The target is the FlgN protein.

Target sequence: MISLYEELLKILEEEKTLLEALYKIVSEERDAIVALKGDELEKIMRDKETVIMKLSLWEQERLKLLKKHDLSDKSLSEIISQIESTQDAQRLKQIYSAMKTLLGATSEIQKVNEQLIDRSIIHINTAIKFLESFGIAPKQSLSREA

Starting minibinder sequence: MSKKLKEIKERYGAWEGSLYDRWIRAAEHLDAAIDEAVEAVGGDEEAIDRIYEIKYNAGRLYVN

The predicted pose of the binder on its target:
């Protein structure tokens, strides 16, 4: 019979793997923004959507497992304290700590990416406005002071 | 942990029409504007260089 901790461990391992993929995705996202590659960012956003959907499915599996064992109100720390085997508790604690680190790092990168997007849209629109003057009038309207 | 994941999901969940979608459209628009400007200046190599400098500088100004 598979114990609660073995089922929980399997689910957390899947979630951790998806968090690792998400961390890589947000790192690639920055590169696409800096390079002004809209087609690459669009592809990255679709990959991100898939990873987030899979994370949501595994999160639902974890919540179902906890509800089945009357643990829906308990933190992971509390659940670990109920595990008799010291080795099993240590494995869960290690995975949980790694997941917290991955989430924190991913969240910080995503915040930076959003700041880059906010700033870059201004510069992109300014560049567009400047370049579009070429199509309406002779080149004399192009900035000479730059 | 769950709070940070929820935050990530909220910032991404429906990215069409979002800040990301707007950026993608703007980047596409910039490339089209560059193509038109390059065509408009004909073979003027100095003007073409300045046009591509505009794109390069737009990408660099917010990385620092």
């Amino acid at each position: 019979m598979i114990s609660l901790y073995e089922e929980l461990l399997k689910i957390l391992e899947e979630e951790k793997t998806l968090l690792e993929a998400l961390y890589k995705i947000v790192s690639e996202e920055r590169d696409a923004i800096v390079a002004l590659k809209g087609d690459e960012l669009e592809k990255i956003m679709r990959d991100k959507e898939t990873v987030i959907m899979k994370l949501s499915l595994w999160e639902q599996e974890r919540l179902k497992l906890l509800k089945k064992h009357d643990l829906s109100d308990k933190s992971l720390s509390e659940i670990i304290s109920q595990i008799e085997s010291t080795q099993d508790a240590q494995r869960l604690k290690q995975i949980y700590s790694a997941m917290k680190t991955l989430l924190g790092a991913t969240s910080e990168i995503q915040k930076v990416n959003e700041q880059l997007i906010d700033r870059s849209i201004i510069h992109i629109n300014t560049a567009i406005k400047f370049l579009e003057s070429f199509g309406i009038a002779p080149k004399q309207s192009l900035s000479r002071e730059a | 942990m769950s709070k940070k994941l929820k935050e990530i999901k909220e910032r991404y969940g429906a990215w069409e029409g979002s800040l990301y979608d707007r950026w993608i459209r703007a980047a596409e628009h910039l490339d089209a504007a560059i193509d038109e400007a390059v065509e408009a200046v004909g073979g003027d190599e100095e003007a073409i260089d300045r046009i591509y400098e505009i794109k390069y500088n737009a990408g660099r100004l917010y990385v620092n």

All structures and effects on binding described here are computational predictions, not measurements.

## Variant 1

The replacements modeled first are L5G and L30N, and they appear to impair binding severely. Originally, binder Leu5 rests on FlgN Leu103, and binder Leu30 on FlgN Ile124, Ala127 and Ile128. The variant cannot be placed reliably, so lost hydrophobic packing is only an inferred cause.

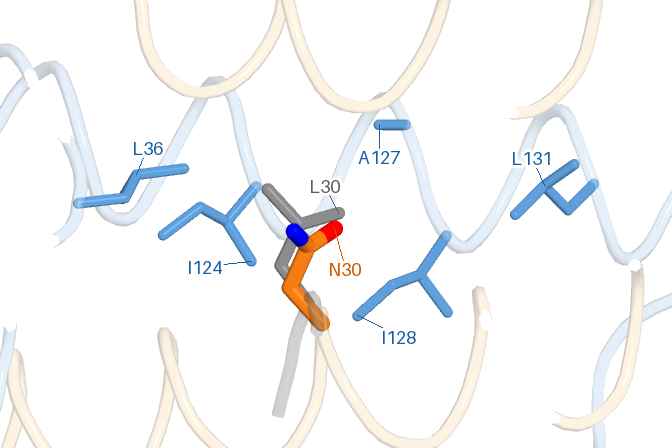
L30N near FlgN Ile124, Ala127 and Ile128, with the old side chain gray, the new one orange and target residues blue. Here and below, any dashes link polar atoms that lie close in one sampled model; a bond that most other predictions lack is treated as absent in the text.

## Variant 2

With A33R and A58L, predicted affinity is roughly preserved. Binder Arg33 keeps the contact with FlgN Leu131 and adds Ile128 and Glu132, while binder Leu58 reaches beyond FlgN His123 to Leu36 and Ile124. Packing lost at FlgN Ala127 may offset these gains.

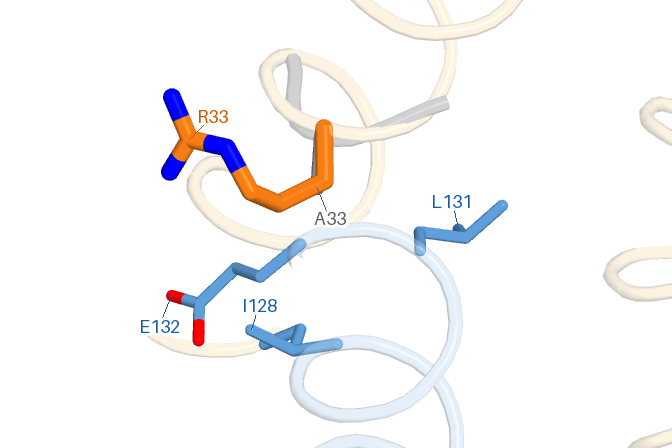
A33R beside FlgN Ile128, Leu131 and Glu132.

## Variant 3

K4S and D44S make little difference to predicted binding. The shorter binder Ser4 retains FlgN Leu103 but loses Gly104, and binder loop position 44 has no consistent target contact in either form. Neither charge seems essential.

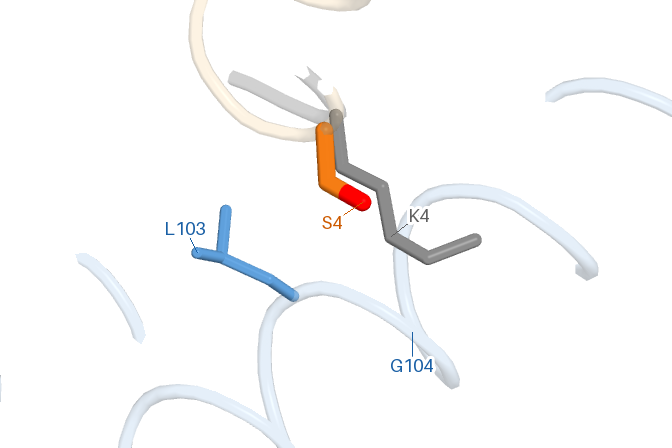
K4S beside FlgN Leu103 and Gly104.

## Variant 4

The W23E and Y62R variant is predicted to be an impaired binder. Binder Trp23 covers a hydrophobic patch including FlgN Ile33, Leu36, Leu41, Ile117 and Ile121; glutamate keeps only Leu41, Ile117 and the hydrogen bond to Ser120. Binder Arg62 loses the tyrosine's packing, retaining a backbone hydrogen bond to FlgN Arg119. Charged groups probably suit this surface less well than aromatic rings.

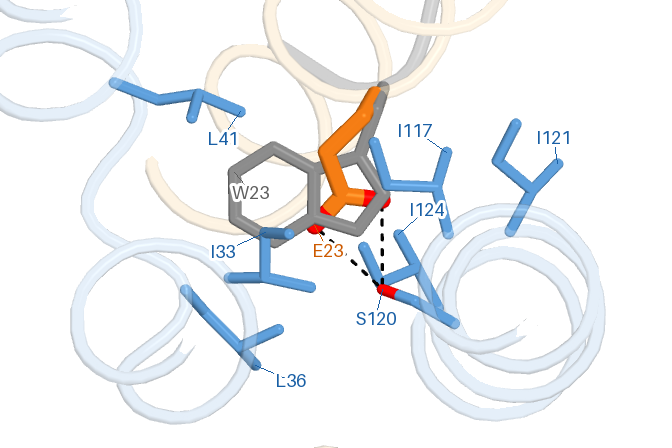
W23E among FlgN Ile33, Leu41, Ile117 and Ser120.

## Variant 5

The computed verdict on E28M and D44M is essentially unchanged binding. Binder Met28 removes a negative charge near FlgN Glu42 and contacts Gly38 and Asp39, while binder position 44 stays unengaged. Relieving the apparent repulsion brings no net benefit in this pairing.

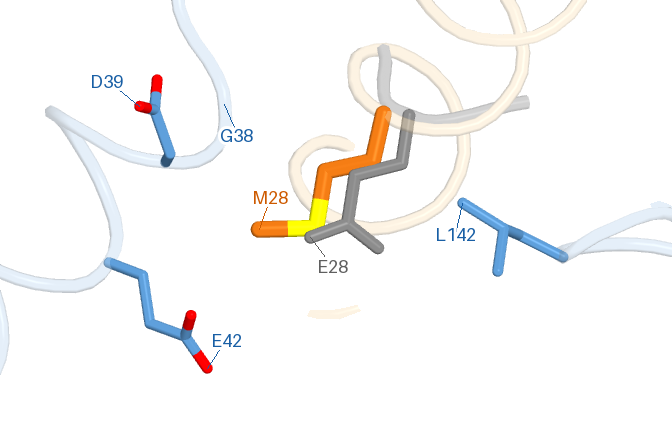
E28M near FlgN Gly38, Asp39 and Glu42.

## Variant 6

In the modeled complex, the W23K and G59T variant binds less favorably than the running best. Binder Lys23 hydrogen-bonds to FlgN Ser120 and the backbone of Ile33 and Ala35, but gives up Leu36, Lys37 and Ile117. Binder Thr59 firms up a marginal contact with FlgN Leu36. The added polar bonds seem a poor substitute for tryptophan's broad face.

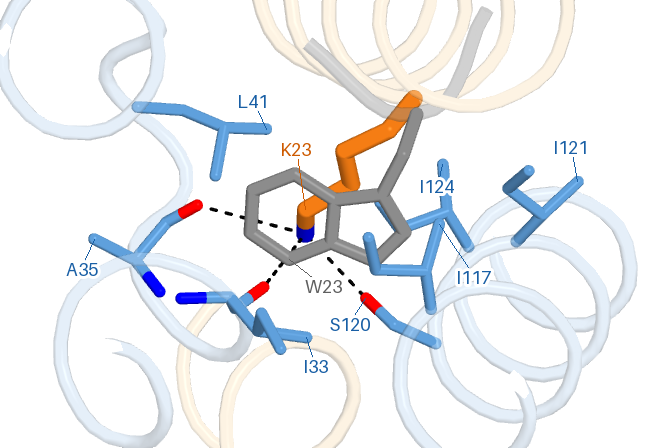
W23K among FlgN Ile33, Ala35 and Ser120.

## Variant 7

Y12Q and Y20N, modeled together, appear to impair binding. Binder Gln12 hydrogen-bonds to FlgN Lys48 but loses Met45 and Glu49. Binder Asn20 keeps only FlgN Met45, forfeiting the hydrogen bond to Glu29 and packing against Glu114 and Ile117. Either ring's removal could contribute.

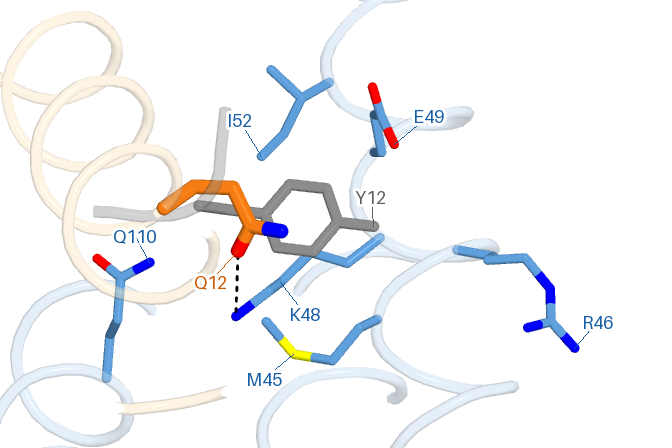
Y12Q near FlgN Met45, Lys48, Glu49 and Ile52.

## Variant 8

Where R11T and R22V are made, predicted affinity holds about steady. Binder position 11 trades a salt bridge with FlgN Glu114 for hydrogen bonds to Gln110 and Glu114, which may compensate. Binder position 22 only grazes FlgN Ile121 in either form.

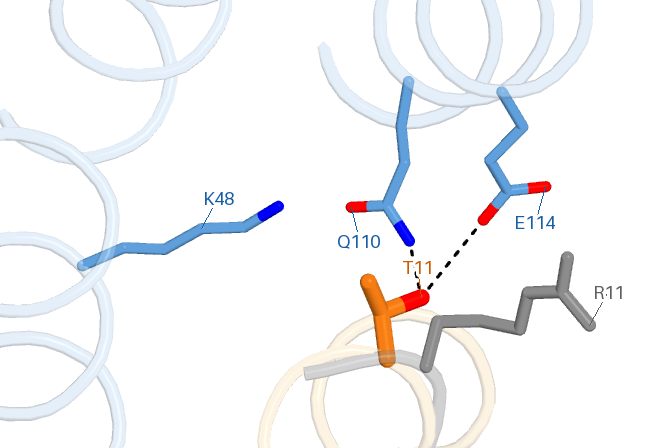
R11T near FlgN Gln110 and Glu114.

## Variant 9

I8K and H29F are predicted to make the design bind far worse. Binder Ile8 ordinarily lies against FlgN Thr106 and Ser107, and binder His29 touches FlgN Ile128 and hydrogen-bonds to Glu132. Burying a lysine could be costly, but without a dependable pose the cause is unresolved.

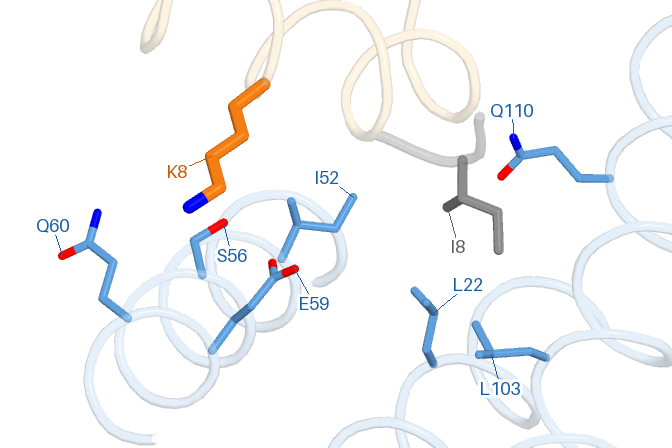
I8K, with the variant laid onto the earlier design's pose, near FlgN Leu22, Ile52 and Leu103.

## Variant 10

The L30V and K55Y variant is computed to be a severely impaired binder. No trustworthy arrangement of the complex emerges. Valine may be too short to replace binder Leu30 against FlgN Ile124, Ala127 and Ile128, or tyrosine may fit poorly where binder Lys55 meets FlgN Leu36.

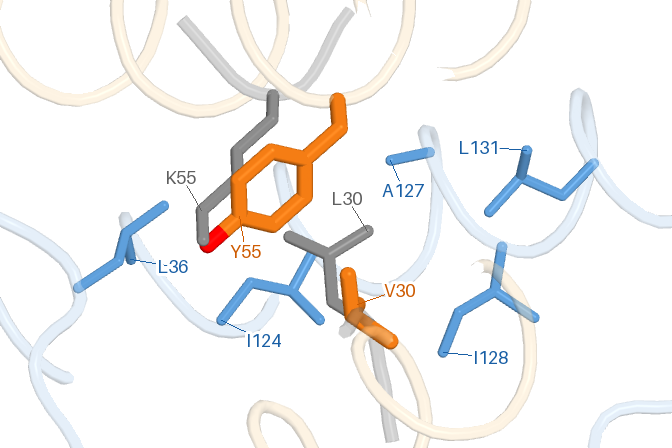
L30V and K55Y with FlgN Leu36, Ile124, Ala127 and Ile128.

## Variant 11

The prediction for K4R and I54G is reduced binding, so the starting design remains the running best. Binder Arg4 preserves the contacts with FlgN Leu103 and Gly104, whereas binder Gly54 abandons FlgN Ala127, Phe130 and Leu131. Glycine, which removes packing and tends to destabilize helices, is the likelier cause.

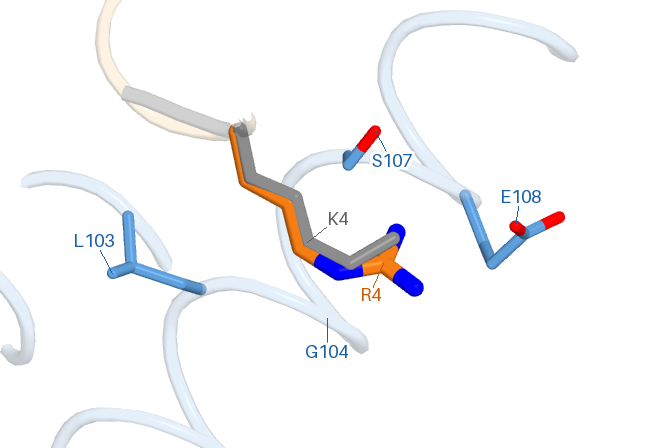
K4R beside FlgN Leu103 and Gly104.

## Variant 12

In the modeled complex, the Y12Q and A27V variant binds more favorably than the running best, and both replacements carry forward. Binder Val27 settles against FlgN Leu36, which alanine scarcely reaches. Binder Gln12 again exchanges contacts with FlgN Met45 and Glu49 for a hydrogen bond to Lys48, and binder Tyr20 loses FlgN Glu29 and Ile117. Because Y12Q also occurs in the poorer variant 7, its partner replacement seems to matter.

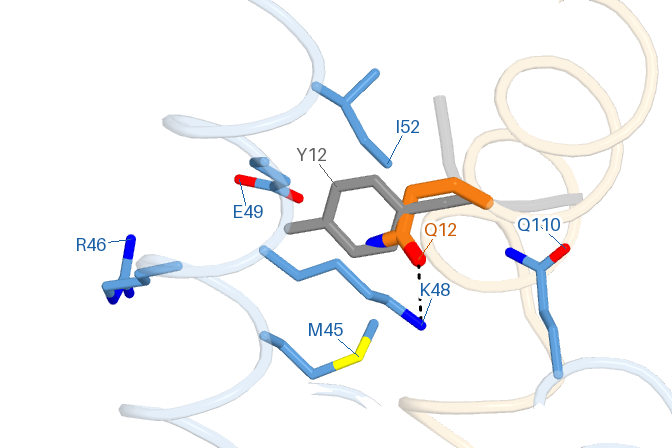
Y12Q with FlgN Met45, Lys48 and Ile52.

## Variant 13

When L5P and E16D are modeled, binding appears largely unaffected. Binder Pro5 loses FlgN Leu55 and Leu103, binder Asp16 withdraws from the like-charged FlgN Glu49, and the pose shifts. Less repulsion and new hydrogen bonds from binder Tyr20 may balance the weaker N-terminal packing.

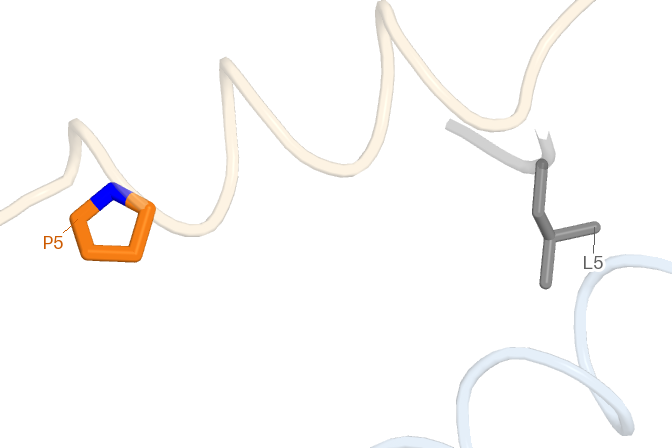
L5P, with the old binder laid onto the new pose and no target residue close enough to draw.

## Variant 14

With I51S and A58W, predicted affinity falls. Both binder positions lie at the margin of the running best's interface; Ser51 stays there, while Trp58 presses against FlgN His123, Thr126 and Ala127. Binder Leu30 loses FlgN Ala127, but the contacts do not clearly explain the decline.

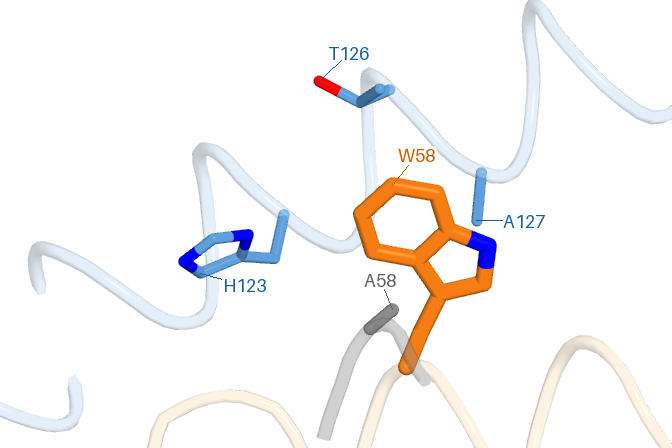
A58W against FlgN His123, Thr126 and Ala127.

## Variant 15

E16Y and I51Y leave the design binding about as well in the predictions. Binder Tyr16 removes the charge near FlgN Glu49, hydrogen-bonds to Glu29 and contacts Met45, Glu114 and Ile117. Binder Tyr51 turns a glancing contact into packing against FlgN Leu131 and Ile136. Why the added contacts bring no gain is unclear.

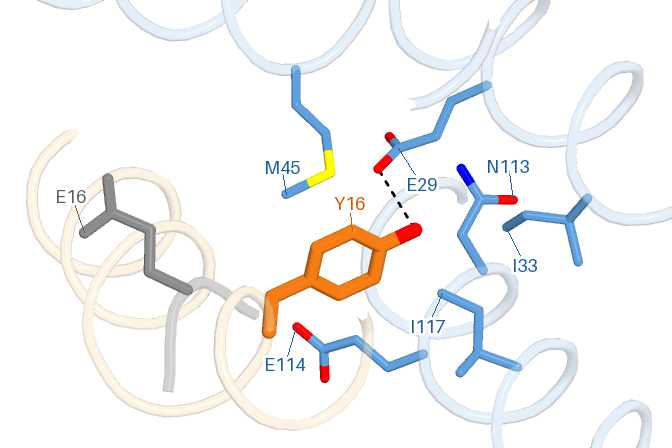
E16Y, with the old binder laid onto the new pose, near FlgN Glu29, Met45, Glu114 and Ile117.

## Variant 16

The S2I and L30W variant is expected to be a poorer binder. Binder position 2 only brushes FlgN Glu59 before and after. Binder Trp30 keeps leucine's partners, FlgN Ile124, Ala127 and Ile128, while binder Lys55 loses FlgN Leu36. Alongside the asparagine and valine results, this suggests a preference for leucine's size and shape, although no variant isolates the position.

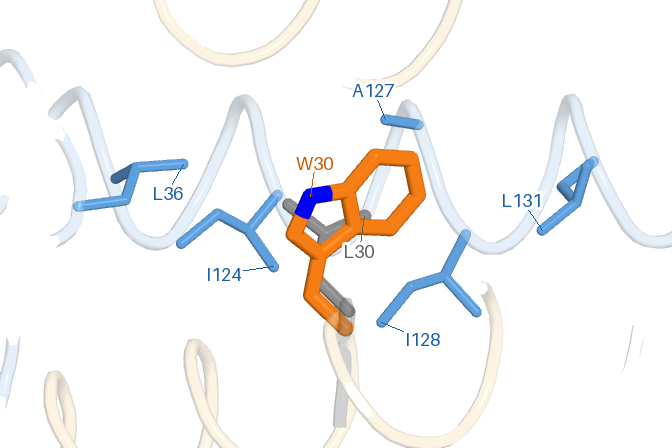
L30W among FlgN Leu36, Ile124, Ala127 and Ile128.

## Variant 17

The computed verdict on W15N and I24Y is improved binding, and both join the running best. Binder Asn15 keeps the hydrogen bond to FlgN Glu114 but vacates Glu29, Leu41, Met45 and Ile117. Binder Tyr20 regains FlgN Glu29 and Ile117, suggesting that the tryptophan competes for that space. Binder Tyr24 extends isoleucine's contact with FlgN Gly38 to Leu41 and Glu42, so either replacement may contribute.

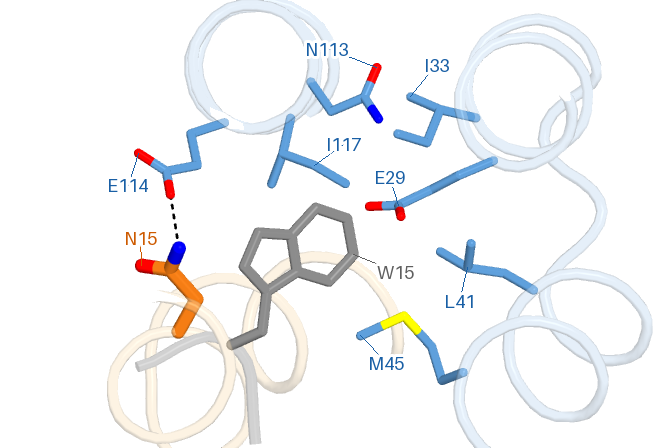
W15N near FlgN Glu29, Met45, Glu114 and Ile117.

## Variant 18

In the modeled complex, the H29A and I34V variant binds more favorably than the running best and succeeds it. The smaller binder residues Ala29 and Val34 largely release FlgN Ile128 and Leu131, respectively, while binder Ala33 gains FlgN Ile128. Reduced bulk may let the helices sit together more comfortably.

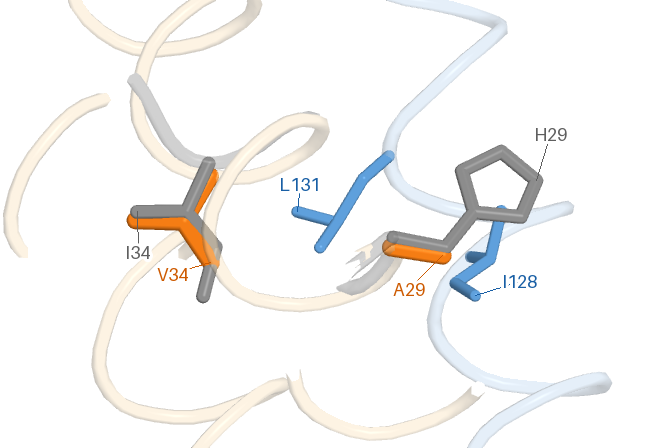
H29A and I34V beside FlgN Ile128 and Leu131.

## Variant 19

S2Y and A40N, as modeled, appear to leave binding about the same and are not retained. Binder Tyr2 swaps serine's hydrogen bond to FlgN Glu59 for one to Arg62 and lies against both. Binder position 40 remains peripheral, which may explain its tolerance.

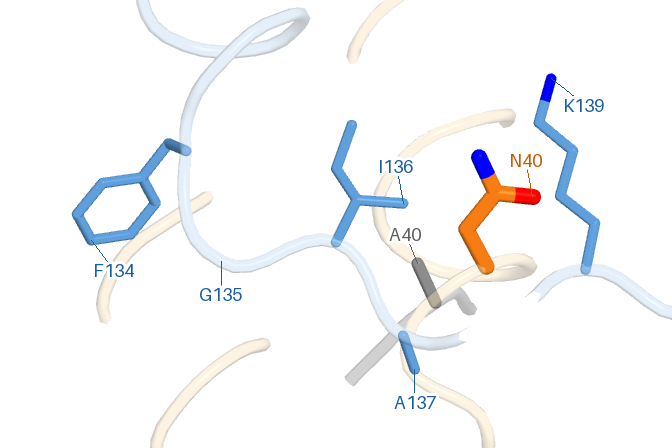
A40N near FlgN Phe134, Gly135, Ile136 and Lys139.

## Overall best design

Variant 18 is the overall best. It carries Y12Q, W15N, I24Y, A27V, H29A and I34V, and is predicted to bind far better than the start, with a confidently modeled interface.

Final sequence: MSKKLKEIKERQGANEGSLYDRWYRAVEALDAAVDEAVEAVGGDEEAIDRIYEIKYNAGRLYVN

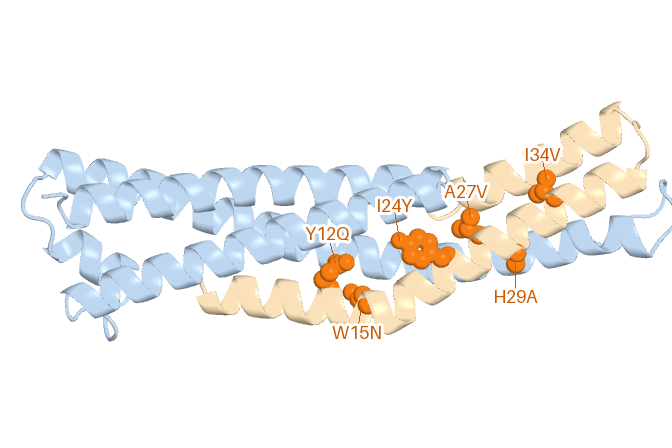
The final complex, with FlgN pale blue, the binder pale orange and side chains that differ from the start as orange spheres.

## What FlgN wants from a binder

The predictions favor a hydrophobic center: binder Trp23 across FlgN Ile33, Leu36, Leu41, Ile117 and Ile121, binder Leu30 against FlgN Ile124 and Ile128, and binder Ile54 against FlgN Ala127, Phe130 and Leu131. Around it, they favor tyrosines at binder positions 20 and 24, valine at 27, compact side chains at 29 and 34, and probably a nonpolar residue at 8. Neutral polar groups at binder positions 12 and 15 suit FlgN Lys48 and Glu114, respectively. All replacements come in pairs, so these individual preferences are inferences.

The predictions disfavor charge at binder positions 8 and 23, smaller or much bulkier residues at 30, and stripping away the large side chains at 20 or 54. Added bulk at the edges often yields more contacts without better predicted binding.